A minibinder against a Streptomyces HxlR family transcriptional regulator

The binder covers a surface of this regulator made of helices, neighbouring strands and a loop rich in proline and aliphatic residues. Charged side chains, mostly basic, lie among the nonpolar patches. Structures and outcomes here are all model predictions, and experiments might show different effects on binding.

Target sequence: MTRSRAQDPNVCGVTAAIAVIDGKWKTSLLWLLESGPLRPGELRRRLPGLSEKVLTQTLREMTDDGLVHREVHDVLPPKTVYSLTGFGRDLAAALDPVAEWGHRRLELLREREAAS

Starting binder, 86 residues: SDEDLLEDYLDYLRMEEDELLEFLRERYGDDNPEEALIGMTPEEYEEFFDRRFGGRLSDDERERLREFFREHEDELAEFWRRFLAQ

The binder's first helix makes most of the starting contacts. Its Leu5, Tyr9 and Tyr12 rest on a target patch formed by Val72, Pro77 and Pro78, while its acidic residues pair with target Arg39, Arg44 and Arg70. The third and fourth helices gather around target Leu76, and the C-terminal end reaches target Glu52 and Lys53. Each mutant is built on the best design so far, the incumbent, and compared with it.

R14H+E16A+E61T may leave the binder about as potent as the incumbent, by prediction. In the first helix, Arg14 pairs with target Glu52 but also lies near the like charge of target Arg44. Histidine gives up both interactions, resting against Glu52 and hydrogen bonding to target Thr56. Ala16 loses the salt bridge to target Arg70, and Thr61, in the fourth helix, only grazes target Leu76. The gains and losses may cancel, and the starting design stays.

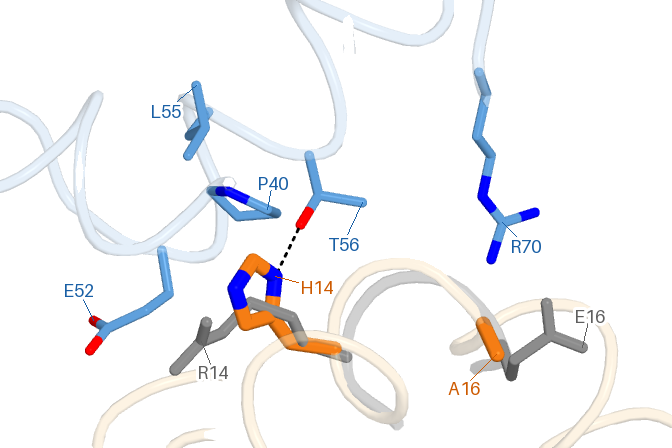
R14H and E16A near target Glu52, Thr56 and Arg70, with old side chains in gray, new ones in orange and target residues in blue. Dashes in these pictures mark polar contacts in a single prediction; the text counts only contacts that most of the models share.

Consider Q86E, which tends to leave predicted binding alone. At the binder's C-terminus, glutamate keeps glutamine's hydrogen bonds to target Ser51 and the backbone of target Lys53, and still lies against that lysine. The added charge forms no salt bridge, and the mutation is not kept.

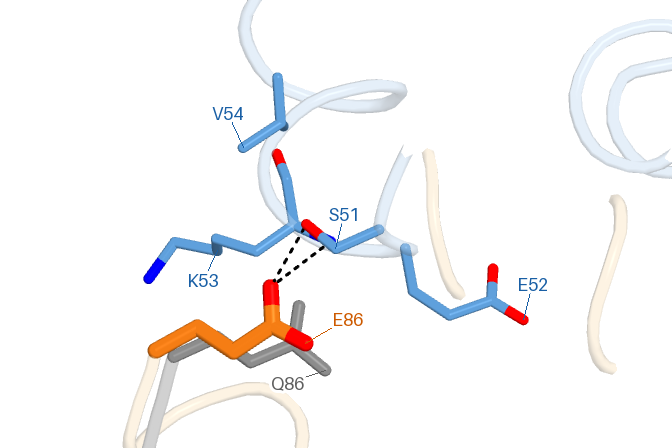
Q86E beside target Ser51, Glu52 and Lys53.

E17R, compared with the incumbent, is predicted to reduce affinity. Glu17 in the first helix only brushes target Lys53, and arginine finds no lasting partner. Binder Gln86 also loses its hydrogen bond to target Ser51, although binder Glu19 gains a salt bridge to target Arg60. Reversing a charge near a lysine is a plausible cause, and Glu17 stays.

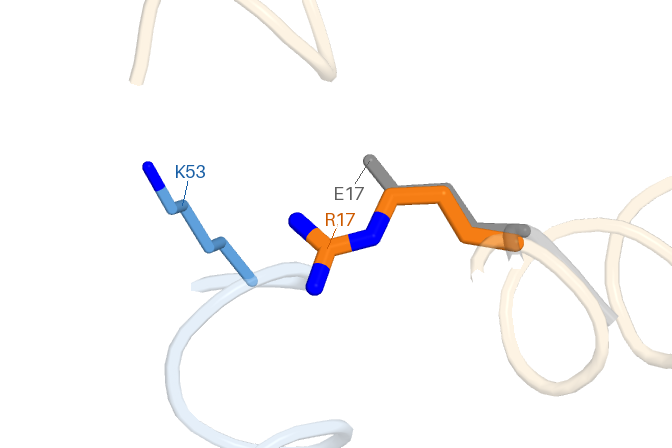
E17R and target Lys53.

E16K+E61D+L65I seems binding-neutral in the model. Lys16 replaces the salt bridge to target Arg70 with a close like charge, while Asp61 and Ile65 in the fourth helix maintain contact with target Leu76. This suggests that the starting design depends little on that bridge, unless the other mutations compensate. The incumbent is unchanged.

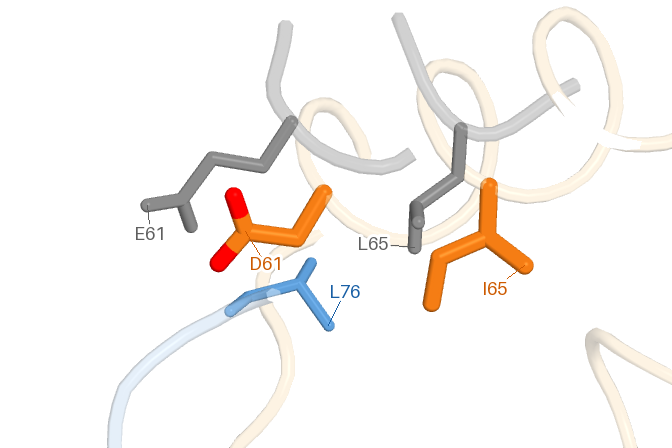
L65I and E61D around target Leu76.

If R14D+F83Y were made, predicted binding would probably be about the same. Asp14 gives up the pairing with target Glu52, escapes the repulsion from target Arg44 and hydrogen bonds to target Thr56. Tyr83, late in the fourth helix, lies against target Glu52 and Lys53 as phenylalanine does. Binder Asp11 loses its salt bridge to target Arg39 with no evident net cost. Neither mutation is kept.

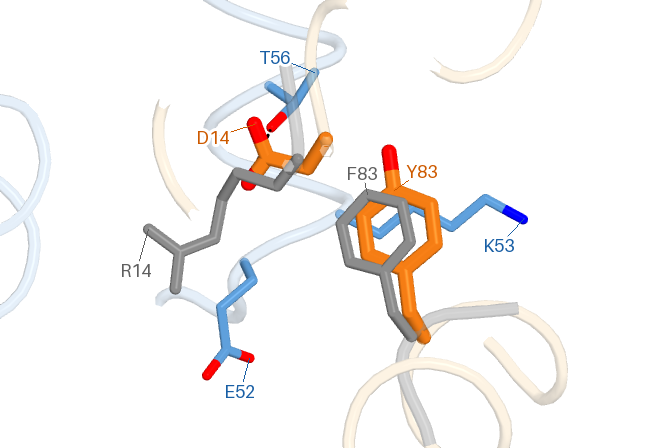
R14D and F83Y with target Glu52, Lys53 and Thr56.

D8S+Y9R+E61N may make the binder far less potent, according to the model. In the incumbent, Asp8 pairs with target Arg39 and touches target Pro77, Tyr9 covers target Pro77 and Pro78, and Glu61 meets target Leu76. The mutant cannot be placed reliably on the target, so its contacts are unknown. Aromatic rings stack well on proline, and losing one along with a salt bridge could unseat the first helix. The mutant is discarded.

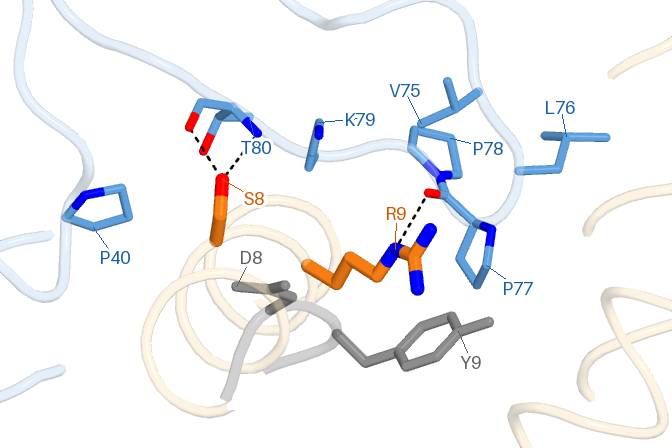
Y9R and D8S near target Leu76, Pro77 and Pro78.

Consider D8K+Y9R+M15N, which tends to worsen predicted binding greatly. Again no dependable binding mode emerges. Lys8 would bring a positive charge toward target Arg39, and Asn15 removes a methionine that lies across target Thr56, Arg70 and Tyr82. This mutant and the previous one both lose Asp8 and Tyr9, which implicates the pair without separating their roles. The starting design stays.

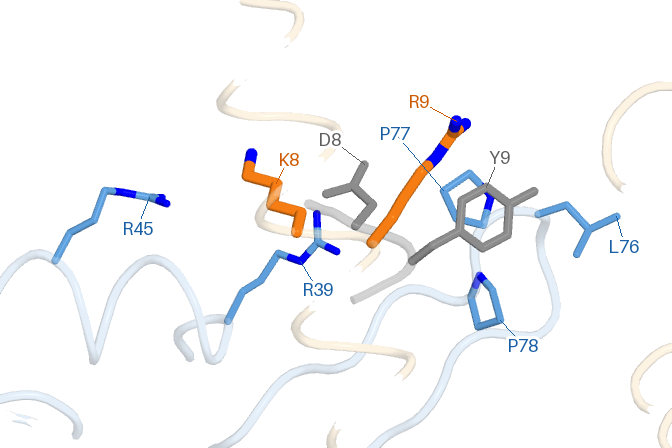
Y9R and D8K, laid onto the earlier design's pose, near target Arg39, Pro77 and Pro78.

D11W+M15Y+E16G is predicted to enhance affinity relative to the incumbent. Asp11 pairs with target Arg39 and touches target Pro40, whereas tryptophan spreads over target Pro40, Gly41, Arg44, Glu52 and Leu55. Tyr15 keeps methionine's contacts with target Thr56 and Arg70 and its backbone hydrogen bond to target Arg60. It also leans on Arg60, but leaves target Tyr82. Gly16 gives up the Arg70 bridge. Broader burial by the two rings may outweigh the lost charge pairs, though no single mutation can be credited. All three are carried into the new incumbent.

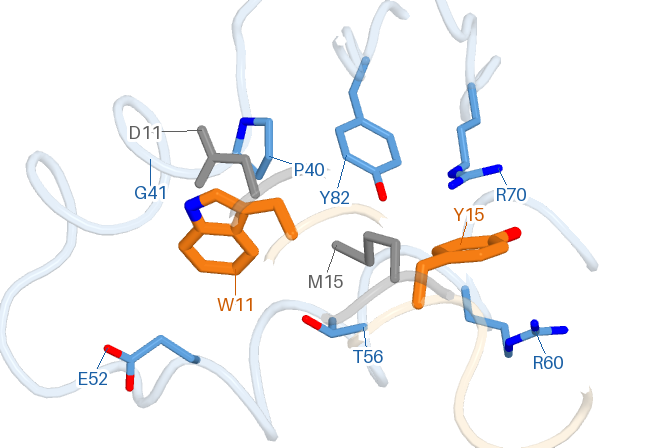
M15Y and D11W with target Pro40, Gly41, Glu52, Thr56, Arg60 and Arg70.

W11Y+E61M seems to hurt modelled binding. Tyr11 stays on target Pro40 but shifts toward target Thr56, Thr80 and Tyr82, hydrogen bonding to the last. It abandons the rest of the surface that tryptophan covers. Met61 still meets target Leu76, so the smaller ring is the likelier cause, although it is not tested alone. The incumbent keeps Trp11 and Glu61.

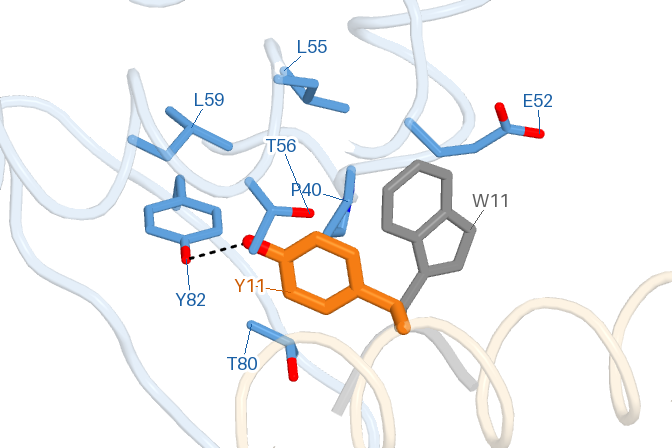
W11Y among target Pro40, Leu55, Thr56, Thr80 and Tyr82.

If E19Y were made, binding would probably be compromised in the model. Glu19 in the first helix sits at the edge of contact with target Arg60, and tyrosine makes no stable contact. Binder Trp11 also moves from target Arg44 and Glu52 toward target Thr56 and Leu59. Either the lost acid near an arginine or this displacement could be responsible, and Glu19 stays.

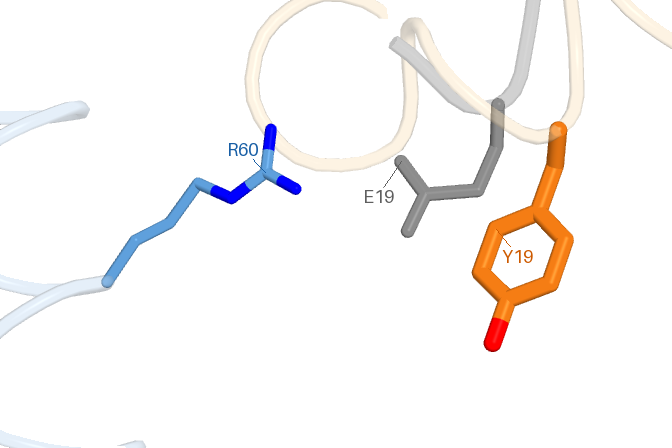
E19Y and target Arg60.

R52K may lower the binder's predicted potency. Binder Arg52, in the third helix, lies close to the like charge of target Arg70, and lysine has no persistent contact with the target. Relieving that repulsion ought to help, so the local contacts do not explain the result. Farther away, binder Trp11 exchanges target Arg44 for target Thr56. The arginine is retained.

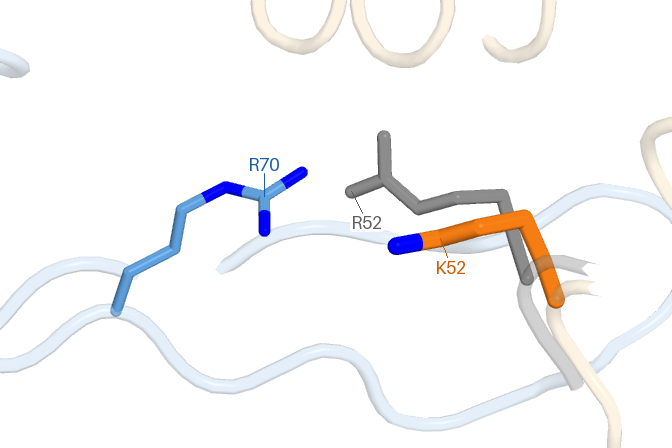
Binder R52K and target Arg70.

Consider R14N+Y15V+L84Y, which tends to weaken predicted binding. Asn14 leaves target Glu52 and hydrogen bonds to target Thr56. Val15 reaches only target Arg70, losing tyrosine's contacts with target Thr56 and Arg60, including the backbone hydrogen bond. Position 84 in the fourth helix stays clear of the target with either residue. Since earlier mutants tolerate changes at position 14, the short, β-branched valine is the leading suspect. None of the three is kept.

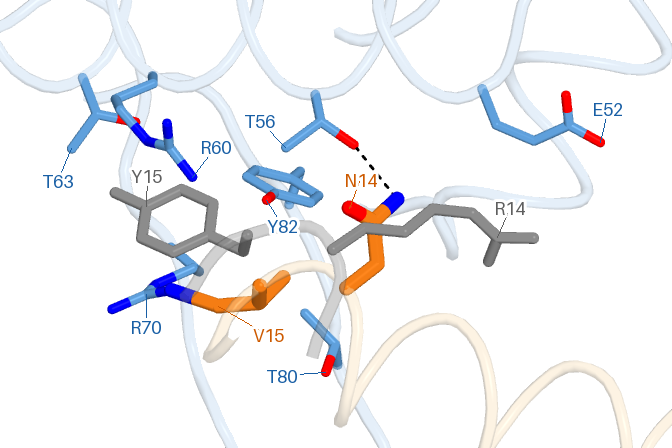
Y15V and R14N near target Glu52, Thr56, Arg60 and Arg70.

D8N+R64L+L65M, compared with the incumbent, is predicted to reduce affinity sharply. Asn8 still touches target Pro77, but its salt bridge to target Arg39 becomes a hydrogen bond. In the fourth helix, Leu64 loses arginine's glancing contact with target Leu76, while Met65 maintains contact there. Binder Trp11 also slips off target Arg44. These are modest changes for so large a drop, but every mutant lacking Asp8 so far fares very poorly, which suggests that its charge matters. The incumbent stands.

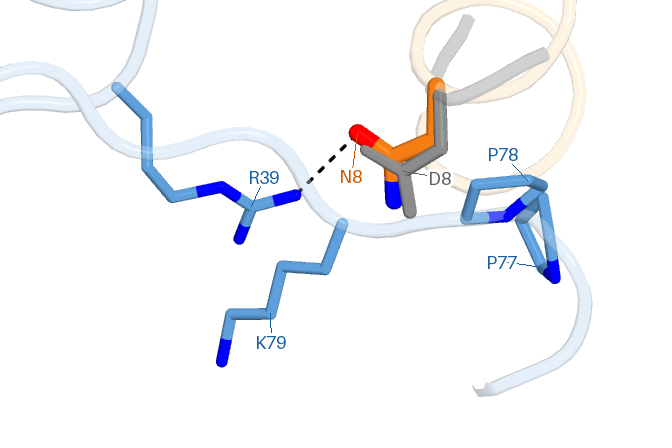
D8N beside target Arg39 and Pro77.

F83D seems to help predicted binding. Phenylalanine lies against target Lys53, whereas Asp83 hydrogen bonds to that lysine through the binder's backbone. Elsewhere, binder Arg52 gains a salt bridge to target Asp74, and binder Phe53 regains contact with target Leu76. A small acidic residue may suit the lysine's surroundings better than a ring, although it forms no salt bridge itself. This single mutation is carried forward in the new incumbent.

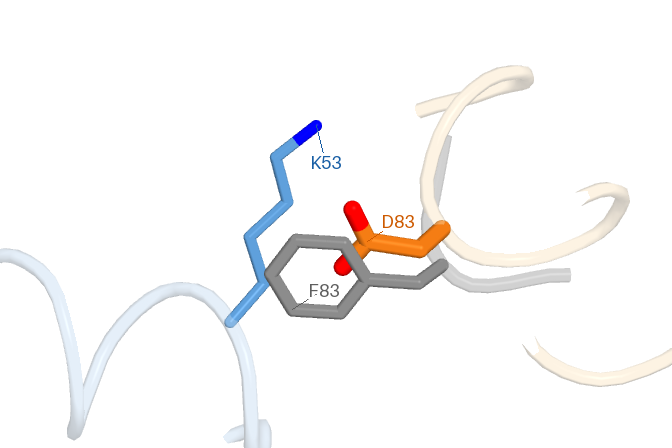
F83D and target Lys53.

If L65T+Q86M were made, modelled binding would probably be little changed. Thr65 retains only marginal contact with target Leu76, and Met86 likewise draws away from target Lys53. Binder Phe49 picks up contact with Leu76, perhaps compensating. Both positions appear tolerant, and the incumbent stays.

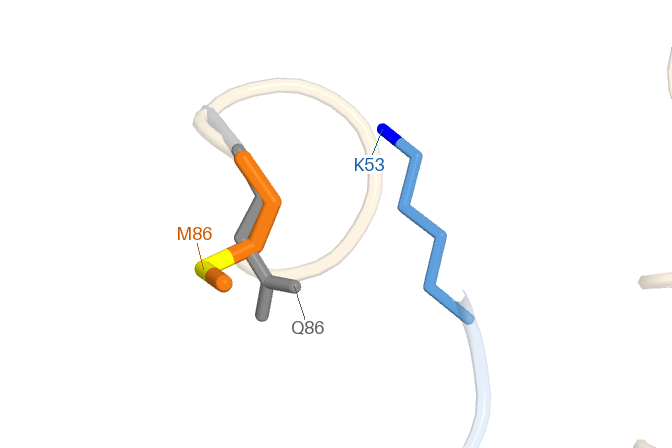
Q86M and target Lys53.

L5S+D83L may render the binder much less potent in the prediction. Ser5 still touches target Pro77 but offers it far less nonpolar surface. Leu83 loses the hydrogen bond to target Lys53, and binder Trp11 shifts from target Gly41 and Arg44 toward target Thr56, Leu59 and Thr80. Both ends of the binder change at once, so the loss cannot be apportioned. Neither mutation is kept.

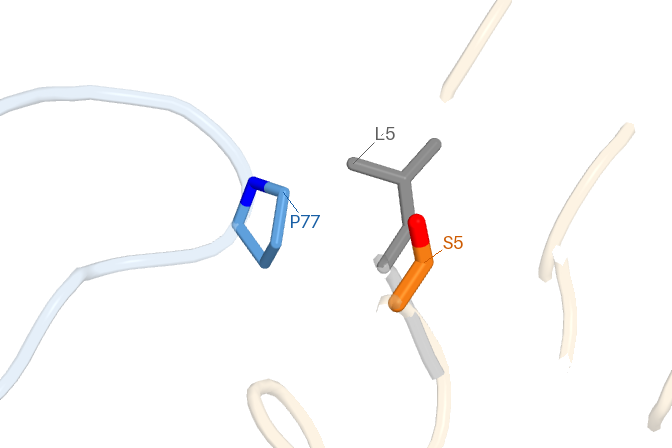
L5S against target Pro77.

Consider L5I+G16E, which tends to improve predicted binding greatly. Ile5 keeps a nonpolar side chain on target Pro77. Glu16 restores the salt bridge to target Arg70 and replaces glycine with a residue that generally favors a helix. Binder Tyr15 now reaches target Tyr82, and binder Leu57 and Arg64 settle against target Val75 and Leu76, respectively, while binder Arg52 loses its bridge to target Asp74. The Arg70 bridge appears dispensable in earlier mutants, so a steadier helix or the isoleucine's shape may also contribute. Both mutations are kept.

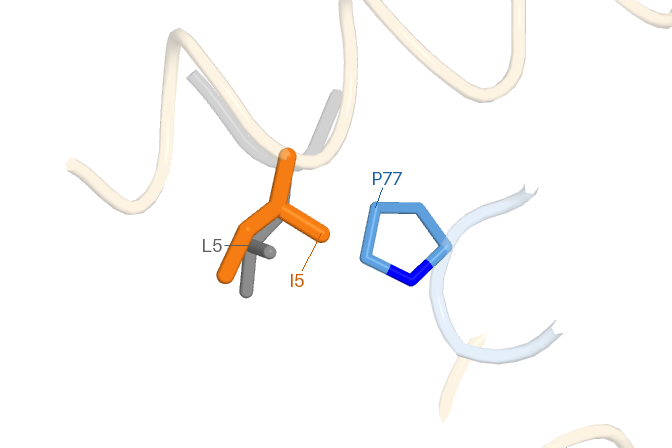
L5I against target Pro77.

This mutant is the best design overall. It differs from the start by L5I+D11W+M15Y+F83D, has a confidently modelled interface and is predicted to bind far better.

Final binder: SDEDILEDYLWYLRYEEDELLEFLRERYGDDNPEEALIGMTPEEYEEFFDRRFGGRLSDDERERLREFFREHEDELAEFWRRDLAQ

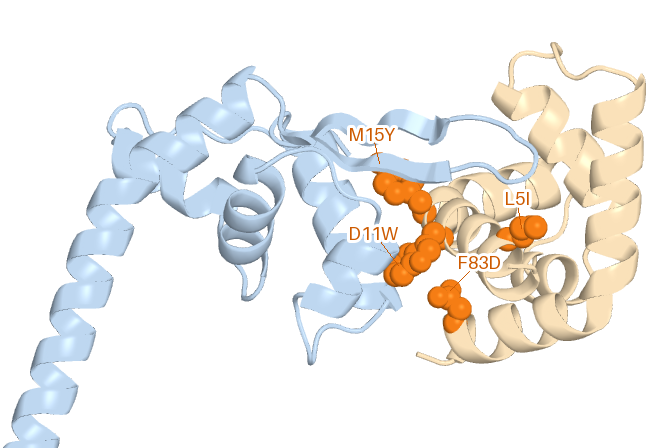
The final complex, with the target in pale blue, the binder in pale orange and side chains that differ from the start as orange spheres.

Against this target, the predictions favor an interface carried by the binder's first helix, though most of the evidence comes from combined mutations. They favor a bulky aliphatic residue at position 5 and an aromatic ring at 9 for the target's Pro77 and Pro78 loop, with aspartate at 8 for target Arg39. Tryptophan at 11 suits the patch around target Pro40 and Leu55, and tyrosine at 15 spans target Thr56, Arg60, Arg70 and Tyr82. Acidic residues are favored at binder positions 16, 17, 19 and 83, near the target's basic side chains, and arginine is preferred to lysine at binder position 52. Positions 14, 65 and 86 appear more forgiving. The predictions argue against removing the charge at 8, putting arginine at 9 or 17, shrinking the side chains at 5, 11 or 15, and placing a bulky nonpolar residue at 83.